# Substitutions in a nanobody against MntR

The target is the transcriptional regulator MntR from Caldisericota: MQYTKSIEDYLEAIFVVREQKGYVRVKDIADLLNVKLPSVTEIIKKMQESGLIEHTPYGEIKLTEIGENVGRNVWQKHKALYEFLKDYLKVDDDTAFKEACLIEHSVSQDTIEKLKEFLKNLEEK

The starting nanobody (VHH) is: QLQLVESGGGLVQAGGSMRLSCAASRNILMYEVGWHRQAPGKQRELVAKILYTLPIYADSVKGRFTISRDNTKNTVYLQMNSLKVEDTAVYYCAAYDLLEDVDYWGQGTQVTVSS

Computed backbone of the complex, before any changes:
Amino acid sequence: MQYTKSIEDYLEAIFVVREQKGYVRVKDIADLLNVKLPSVTEIIKKMQESGLIEHTPYGEIKLTEIGENVGRNVWQKHKALYEFLKDYLKVDDDTAFKEACLIEHSVSQDTIEKLKEFLKNLEEK
Amino acid sequence: QLQLVESGGGLVQAGGSMRLSCAASRNILMYEVGWHRQAPGKQRELVAKILYTLPIYADSVKGRFTISRDNTKNTVYLQMNSLKVEDTAVYYCAAYDLLEDVDYWGQGTQVTVSS
Repeated sequence: MQYTKSIEDYLEAIFVVREQKGYVRVKDIADLLNVKLPSVTEIIKKMQESGLIEHTPYGEIKLTEIGENVGRNVWQKHKALYEFLKDYLKVDDDTAFKEACLIEHSVSQDTIEKLKEFLKNLEEK
Repeated sequence: QLQLVESGGGLVQAGGSMRLSCAASRNILMYEVGWHRQAPGKQRELVAKILYTLPIYADSVKGRFTISRDNTKNTVYLQMNSLKVEDTAVYYCAAYDLLEDVDYWGQGTQVTVSS
């Protein structure tokens, strides 16, 4: 199933916060994404209805297996693209970050894996 | 591989300030980066870490230390204020790759706080 850019950005944020803090609350996502709490709450409801997360009011947000796979894959794409743009192509940091964020939603996992292997081979030369 | 090189350590009087730097061989934005320290005879402990804009501090340094990052220079900083003798330790820069579950460590820099 293909998810919207917004849902993918939220799943990535949930994945990141969980990895750093061990738990995820609505406020953590709002702060990380710089969005208002009601907007986060609205999207959280949609993601729960789609089986991507589990959440009770005022409780922790937890990724389901499907939600975790999506969030982790988006982070992987973001990292590979940002690294390529910034470290190899020498694009300025702000542009590299913004363009990686835009491209990551439009690129297949297979393409990212091939990009990662290509960069690894360049390091070995 | 990601290489980390610390600098800025040394001797400082209690109550003073010091800034540590950690230069990385490539971008560090997509890593969880931070500082750990090891005092003589003690286990290495977390001091501060940051992922994106989310800093986490050990209770013993909250309000005195600030972690920050300059992605243009691939550098992480630890601003240490109101230093105490208890802050004396070797400070290590570390970066963690969430996807590969791999840690990268610098060689450490000595910070000595004299009374």

The site is largely helical. The nanobody's CDR1 lies along target W75, H78, K79 and Y82 and reaches F97. CDR2 covers target V16, V17, Q20 and L32, while CDR3 meets E19, Q76 and K79. All three loops touch target W75. Numbering is sequential along each chain and follows no antibody scheme.

All structures and binding outcomes here are computed, and none has been measured. Each step makes one substitution in the parent, the best design so far, and is carried forward only where stated.

1. K49R changes a CDR2 lysine that only grazes target Q20. The variant is predicted to underperform the parent. It has no reliable pose, and so light an original contact does not explain the loss.

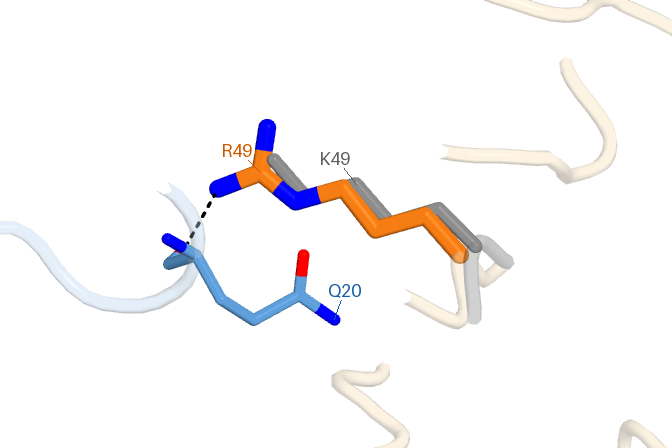
K49R beside target Q20, with the old side chain gray, the new one orange and the target blue. Here and below, any dashes link polar atoms that lie close in one sampled model; the text follows the consensus of the predictions, so the two can differ.

2. L29I alters the CDR1 leucine resting against target Y82 and F97. Once it is in the sequence, predicted affinity is far lower. The complex cannot be modelled with confidence. Size and hydrophobicity are conserved, so branching next to the backbone probably fits these rings poorly.

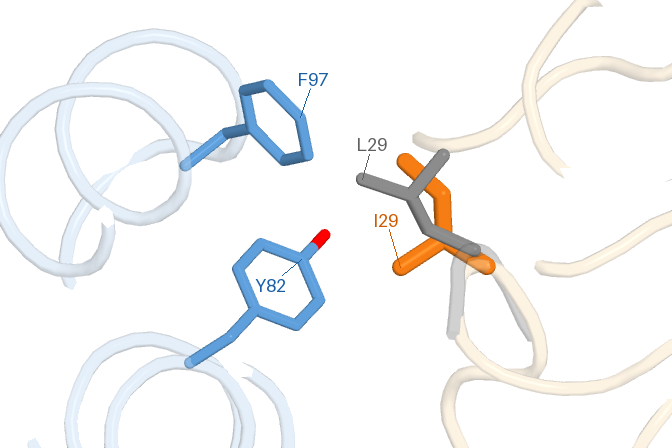
L29I with target Y82 and F97.

3. L98K replaces a CDR3 leucine lying against target E19. Computed affinity is greatly reduced, and no dependable pose emerges. A lysine might pair with the glutamate, but losing a branched nonpolar surface apparently matters more.

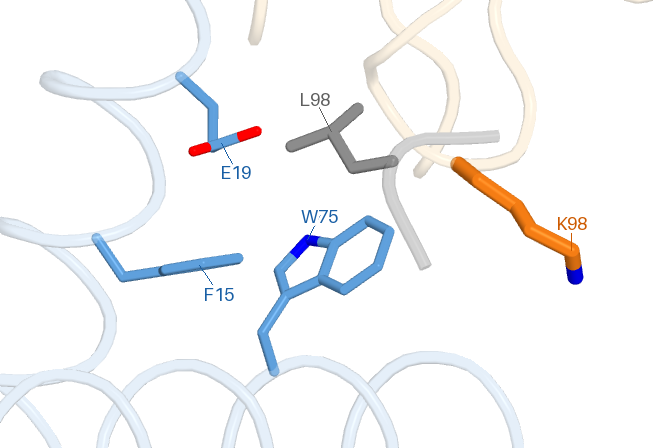
L98K with target F15, E19 and W75.

4. L99G removes the CDR3 side chain that covers target W75 and Q76. This binder is expected to grip the target far worse. Its placement is uncertain, but glycine presumably leaves the tryptophan less covered and may loosen the loop.

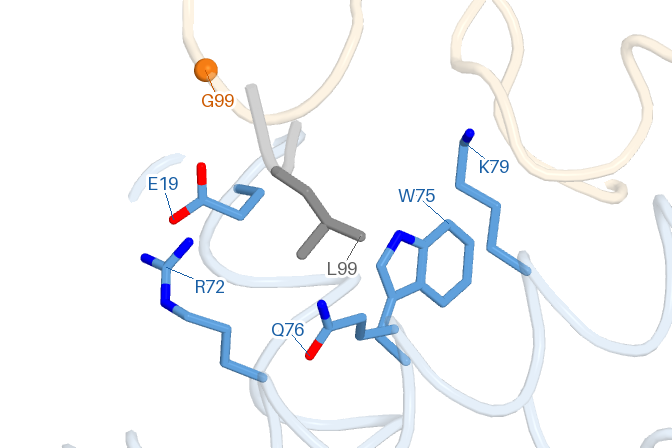
L99G laid onto the parent's pose, near target W75 and Q76.

5. Y31Q exchanges the CDR1 tyrosine that leans on target K79. The modelled complex shows severely impaired binding, with no trustworthy pose. The ring likely gives the lysine's aliphatic stem a broad surface that glutamine cannot supply.

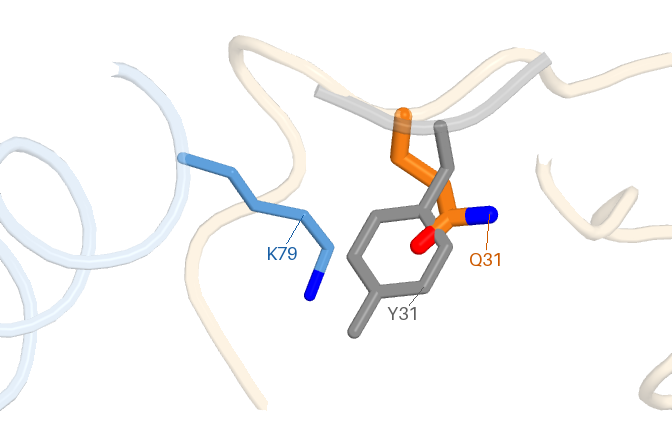
Y31Q laid onto the parent's pose, beside target K79.

6. I50D changes a CDR2 isoleucine that just brushes target Q20. In the prediction it falls far behind the parent and finds no convincing pose. Target contacts explain little here; the isoleucine may support the loop itself, in a setting unsuited to charge.

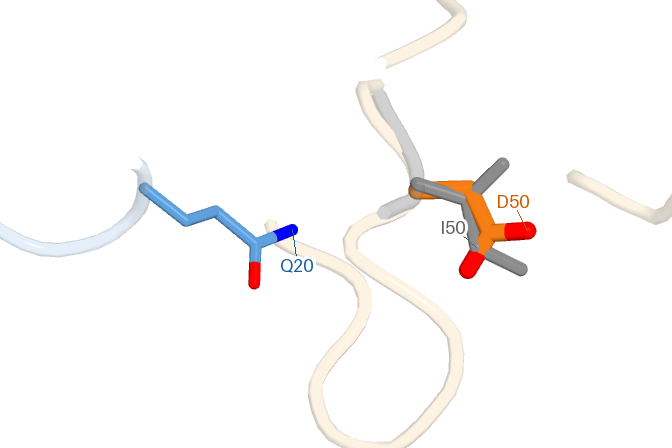
I50D laid onto the parent's pose, beside target Q20.

7. L99S returns to the CDR3 leucine over target W75 and Q76. With serine in place, expected affinity is much lower, and the pose is unresolved. Serine lacks glycine's unusual flexibility, so the missing nonpolar bulk is the likelier common cause.

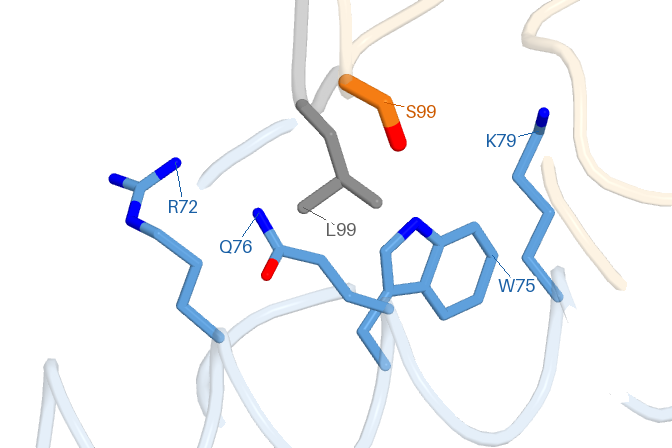
L99S with target R72, W75, Q76 and K79.

8. Y52D replaces the CDR2 tyrosine that sits against target L32, W75 and F97 and hydrogen bonds to H78. Predicted affinity is sharply reduced. No credible complex results, probably because a carboxylate is costly to bury among these nonpolar side chains.

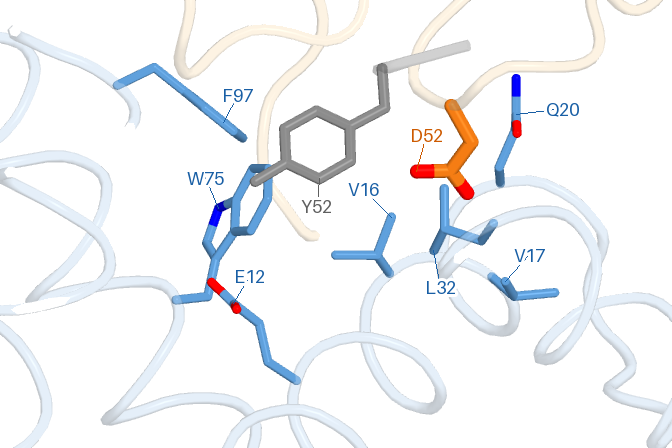
Y52D laid onto the parent's pose, near target L32, W75 and F97.

9. N27K changes a CDR1 asparagine that touches target Y82 and D87, with backbone and side-chain hydrogen bonds to D87. The modelled grip is much worse, and the binder cannot be placed reliably. Despite the acid nearby, lysine may be too long to reproduce asparagine's close polar fit.

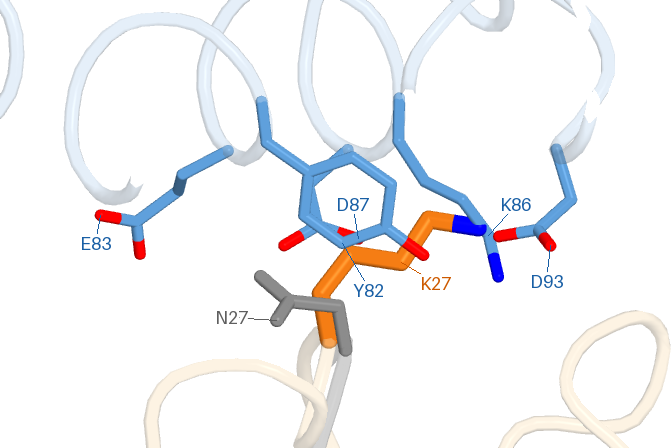
N27K laid onto the parent's pose, near target Y82, K86 and D87.

10. L29W revisits the CDR1 leucine against target Y82 and F97. The complex shows impaired binding in the prediction, though less so than with isoleucine. Again there is no firm pose. Both replacements are hydrophobic, which suggests that this spot selects for leucine's shape.

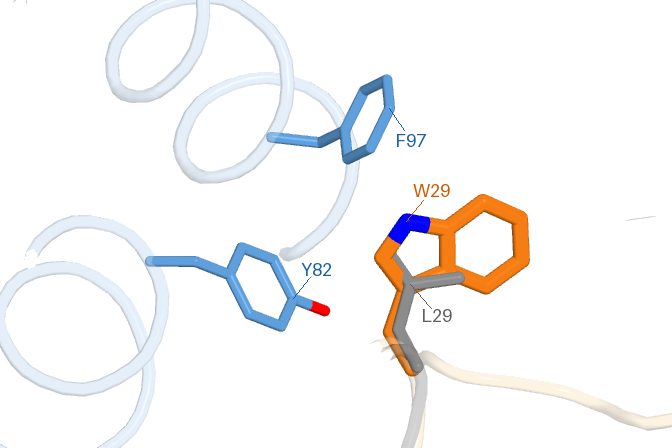
L29W with target Y82 and F97.

11. P55I swaps a CDR2 proline in glancing contact with target Q20. The variant is predicted to outperform the parent and takes its place. Isoleucine touches Q20 just as lightly, so contacts do not explain the gain. Releasing proline's backbone constraint may help the loop settle.

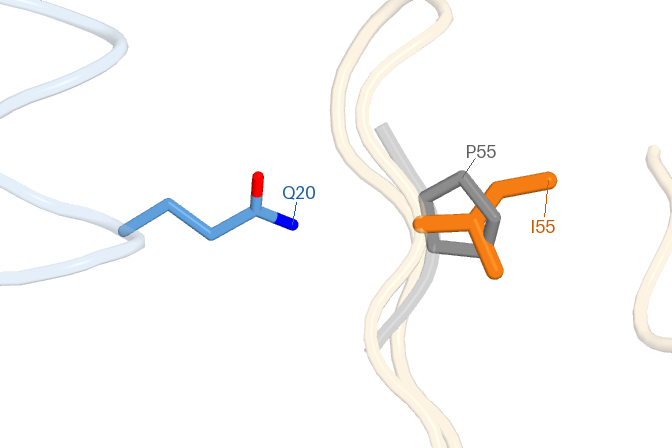
P55I beside target Q20.

12. E32S changes a CDR1 glutamate that scarcely meets target Q20. Once it is in, computed affinity is higher, and the parent now carries P55I and E32S. The serine hydrogen bonds to Q20, while binder K49 now lies against Q20 and bonds to its backbone. Binder N27 trades its hydrogen bonds with target D87 for one with Y82, and binder Y52 loses its bond to target H78. A small polar residue plausibly lets the loops close around Q20.

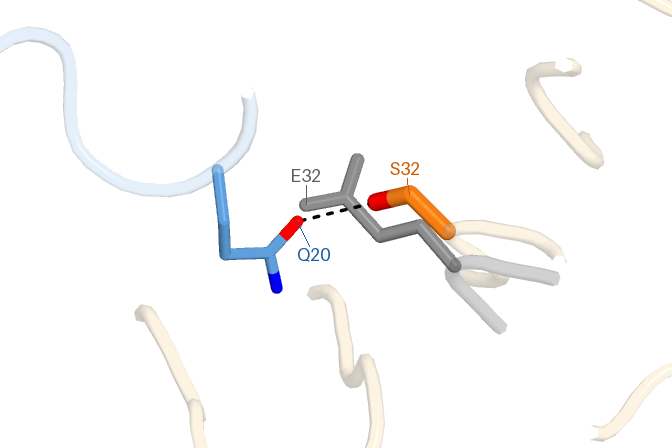
E32S beside target Q20.

13. L51I alters the CDR2 leucine nestled against target V16, Q20 and W75. Expected affinity is reduced. Isoleucine keeps those partners, binder N27 regains a hydrogen bond to target D87, and binder I56 gains contact with Q20. The contacts do not account for the drop, which may reflect a subtler mismatch in shape.

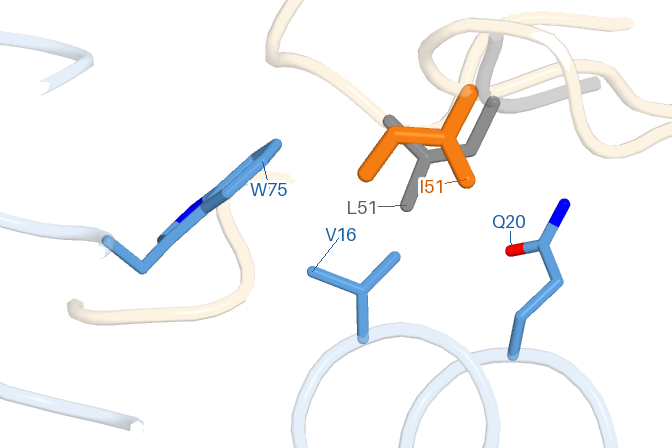
L51I with target V16, Q20 and W75.

14. L54N replaces a CDR2 leucine that contacts target V17, Q20 and L32 and makes a backbone hydrogen bond to Q20. This binder is predicted to hold the target far less well, and has no settled pose. Asparagine is similar in size, so its polarity is the likely problem on this greasy patch.

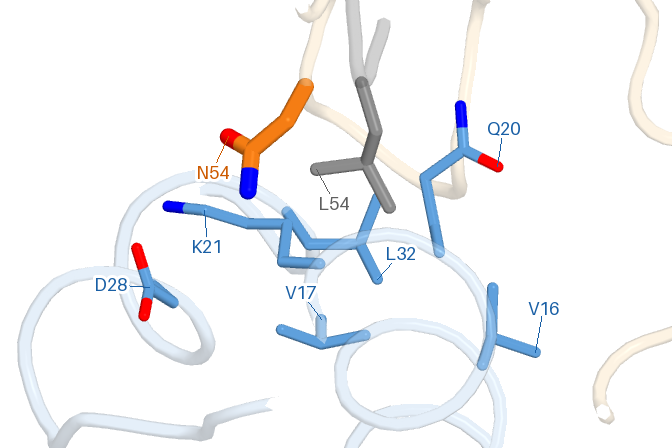
L54N laid onto the parent's pose, near target V17, Q20 and L32.

15. M30L changes the CDR1 methionine lodged among target W75, H78, K79 and Y82. The computed complex shows weaker binding. Leucine reaches the same residues, leaving the cause unclear; methionine's flexible, unbranched chain may follow this surface more closely.

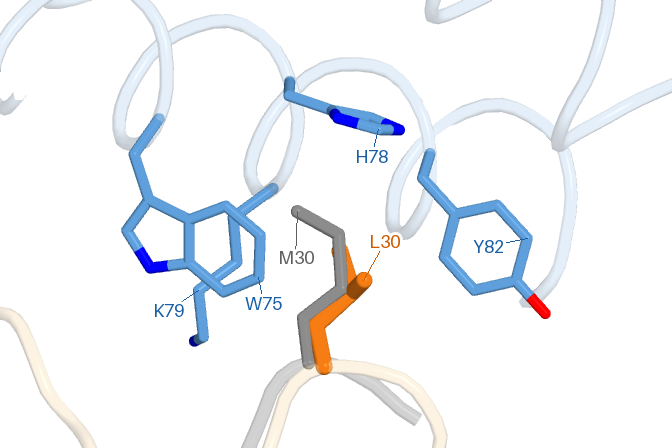
M30L with target W75, H78, K79 and Y82.

16. S32L replaces the CDR1 serine that hydrogen bonds to target Q20. Its predicted standing is far below the parent's. Leucine only skims target E19 and Q20. Binder N27 switches its hydrogen bond from target Y82 to D87, and framework N74 gains one to target K86. Taken with the glutamate result, this suggests the position needs a side chain both small and polar.

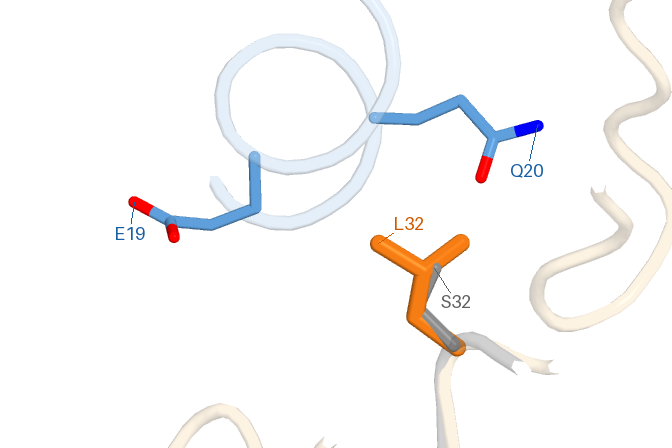
S32L with target E19 and Q20.

17. Y52L exchanges the CDR2 tyrosine, which in this parent rests on target L32, W75 and F97 without bonding to H78. With leucine there, modelled affinity is higher, and Y52L joins the parent. Leucine keeps all three partners. A compact nonpolar residue probably fits them more easily, with no hydroxyl to accommodate.

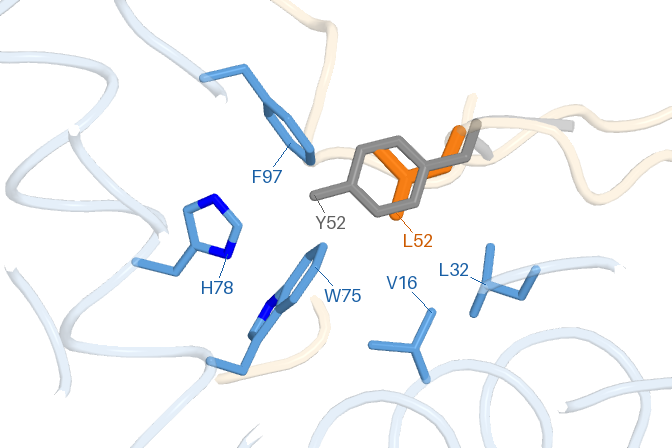
Y52L with target L32, W75, H78 and F97.

18. L52D changes that same leucine against target L32, W75 and F97. Predicted affinity is heavily reduced, and no reliable pose remains. Aspartate has now fared badly in place of both tyrosine and leucine, consistent with a patch that needs nonpolar cover.

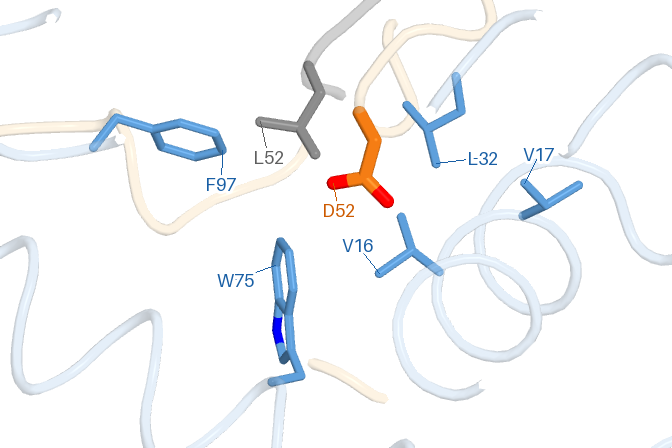
L52D laid onto the parent's pose, near target L32, W75 and F97.

19. I50T revisits the CDR2 isoleucine at the fringe of target Q20. The expected grip is worse. Threonine also hardly reaches Q20, but binder L98 loses the contact it has with target V16 in this parent. The penalty is milder than aspartate's, which fits a hydrophobic supporting role that threonine partly fills.

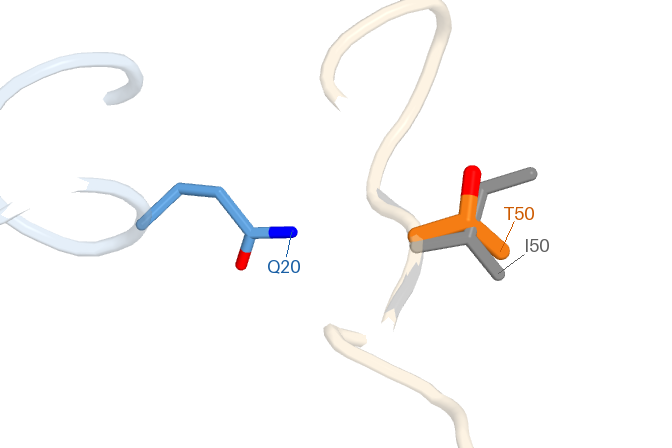
I50T beside target Q20.

The best design comes from step 17, carries P55I, E32S and Y52L, and is predicted to bind far better than the start, with a confidently modelled interface: QLQLVESGGGLVQAGGSMRLSCAASRNILMYSVGWHRQAPGKQRELVAKILLTLIIYADSVKGRFTISRDNTKNTVYLQMNSLKVEDTAVYYCAAYDLLEDVDYWGQGTQVTVSS

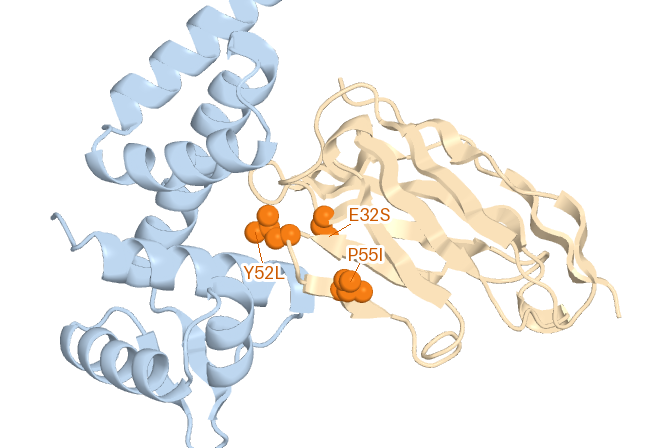
The final complex, with the target pale blue, the binder pale orange and the side chains that differ from the start as orange spheres.

For this target, the predictions favor well-fitted nonpolar side chains around its W75 and the neighboring patches. On the binder, that means L29 and M30 against target Y82 and F97; L51, L52 and L54 across target V16, V17, L32 and W75; and L98 and L99 also closing on W75. Shape appears to count, since even L29I, L51I and M30L lower predicted affinity.

Around target Q20, the favored arrangement is a small hydrogen-bonding serine at binder position 32 and lysine at 49, with isoleucines at 50 and 55 that probably act through the loop. Binder N27 and Y31 are worth keeping for their hydrogen bonds and packing with target Y82 and K79, respectively. The salt bridge from binder D97 to target K79 and the bonds from framework N71 to target Y82 and D93 are present but untested. The predictions argue against charge at binder positions 27, 50, 52 and 98, polar replacements at 31, 50 and 54, bulk at 29 and 32, and trimming the leucine at 99.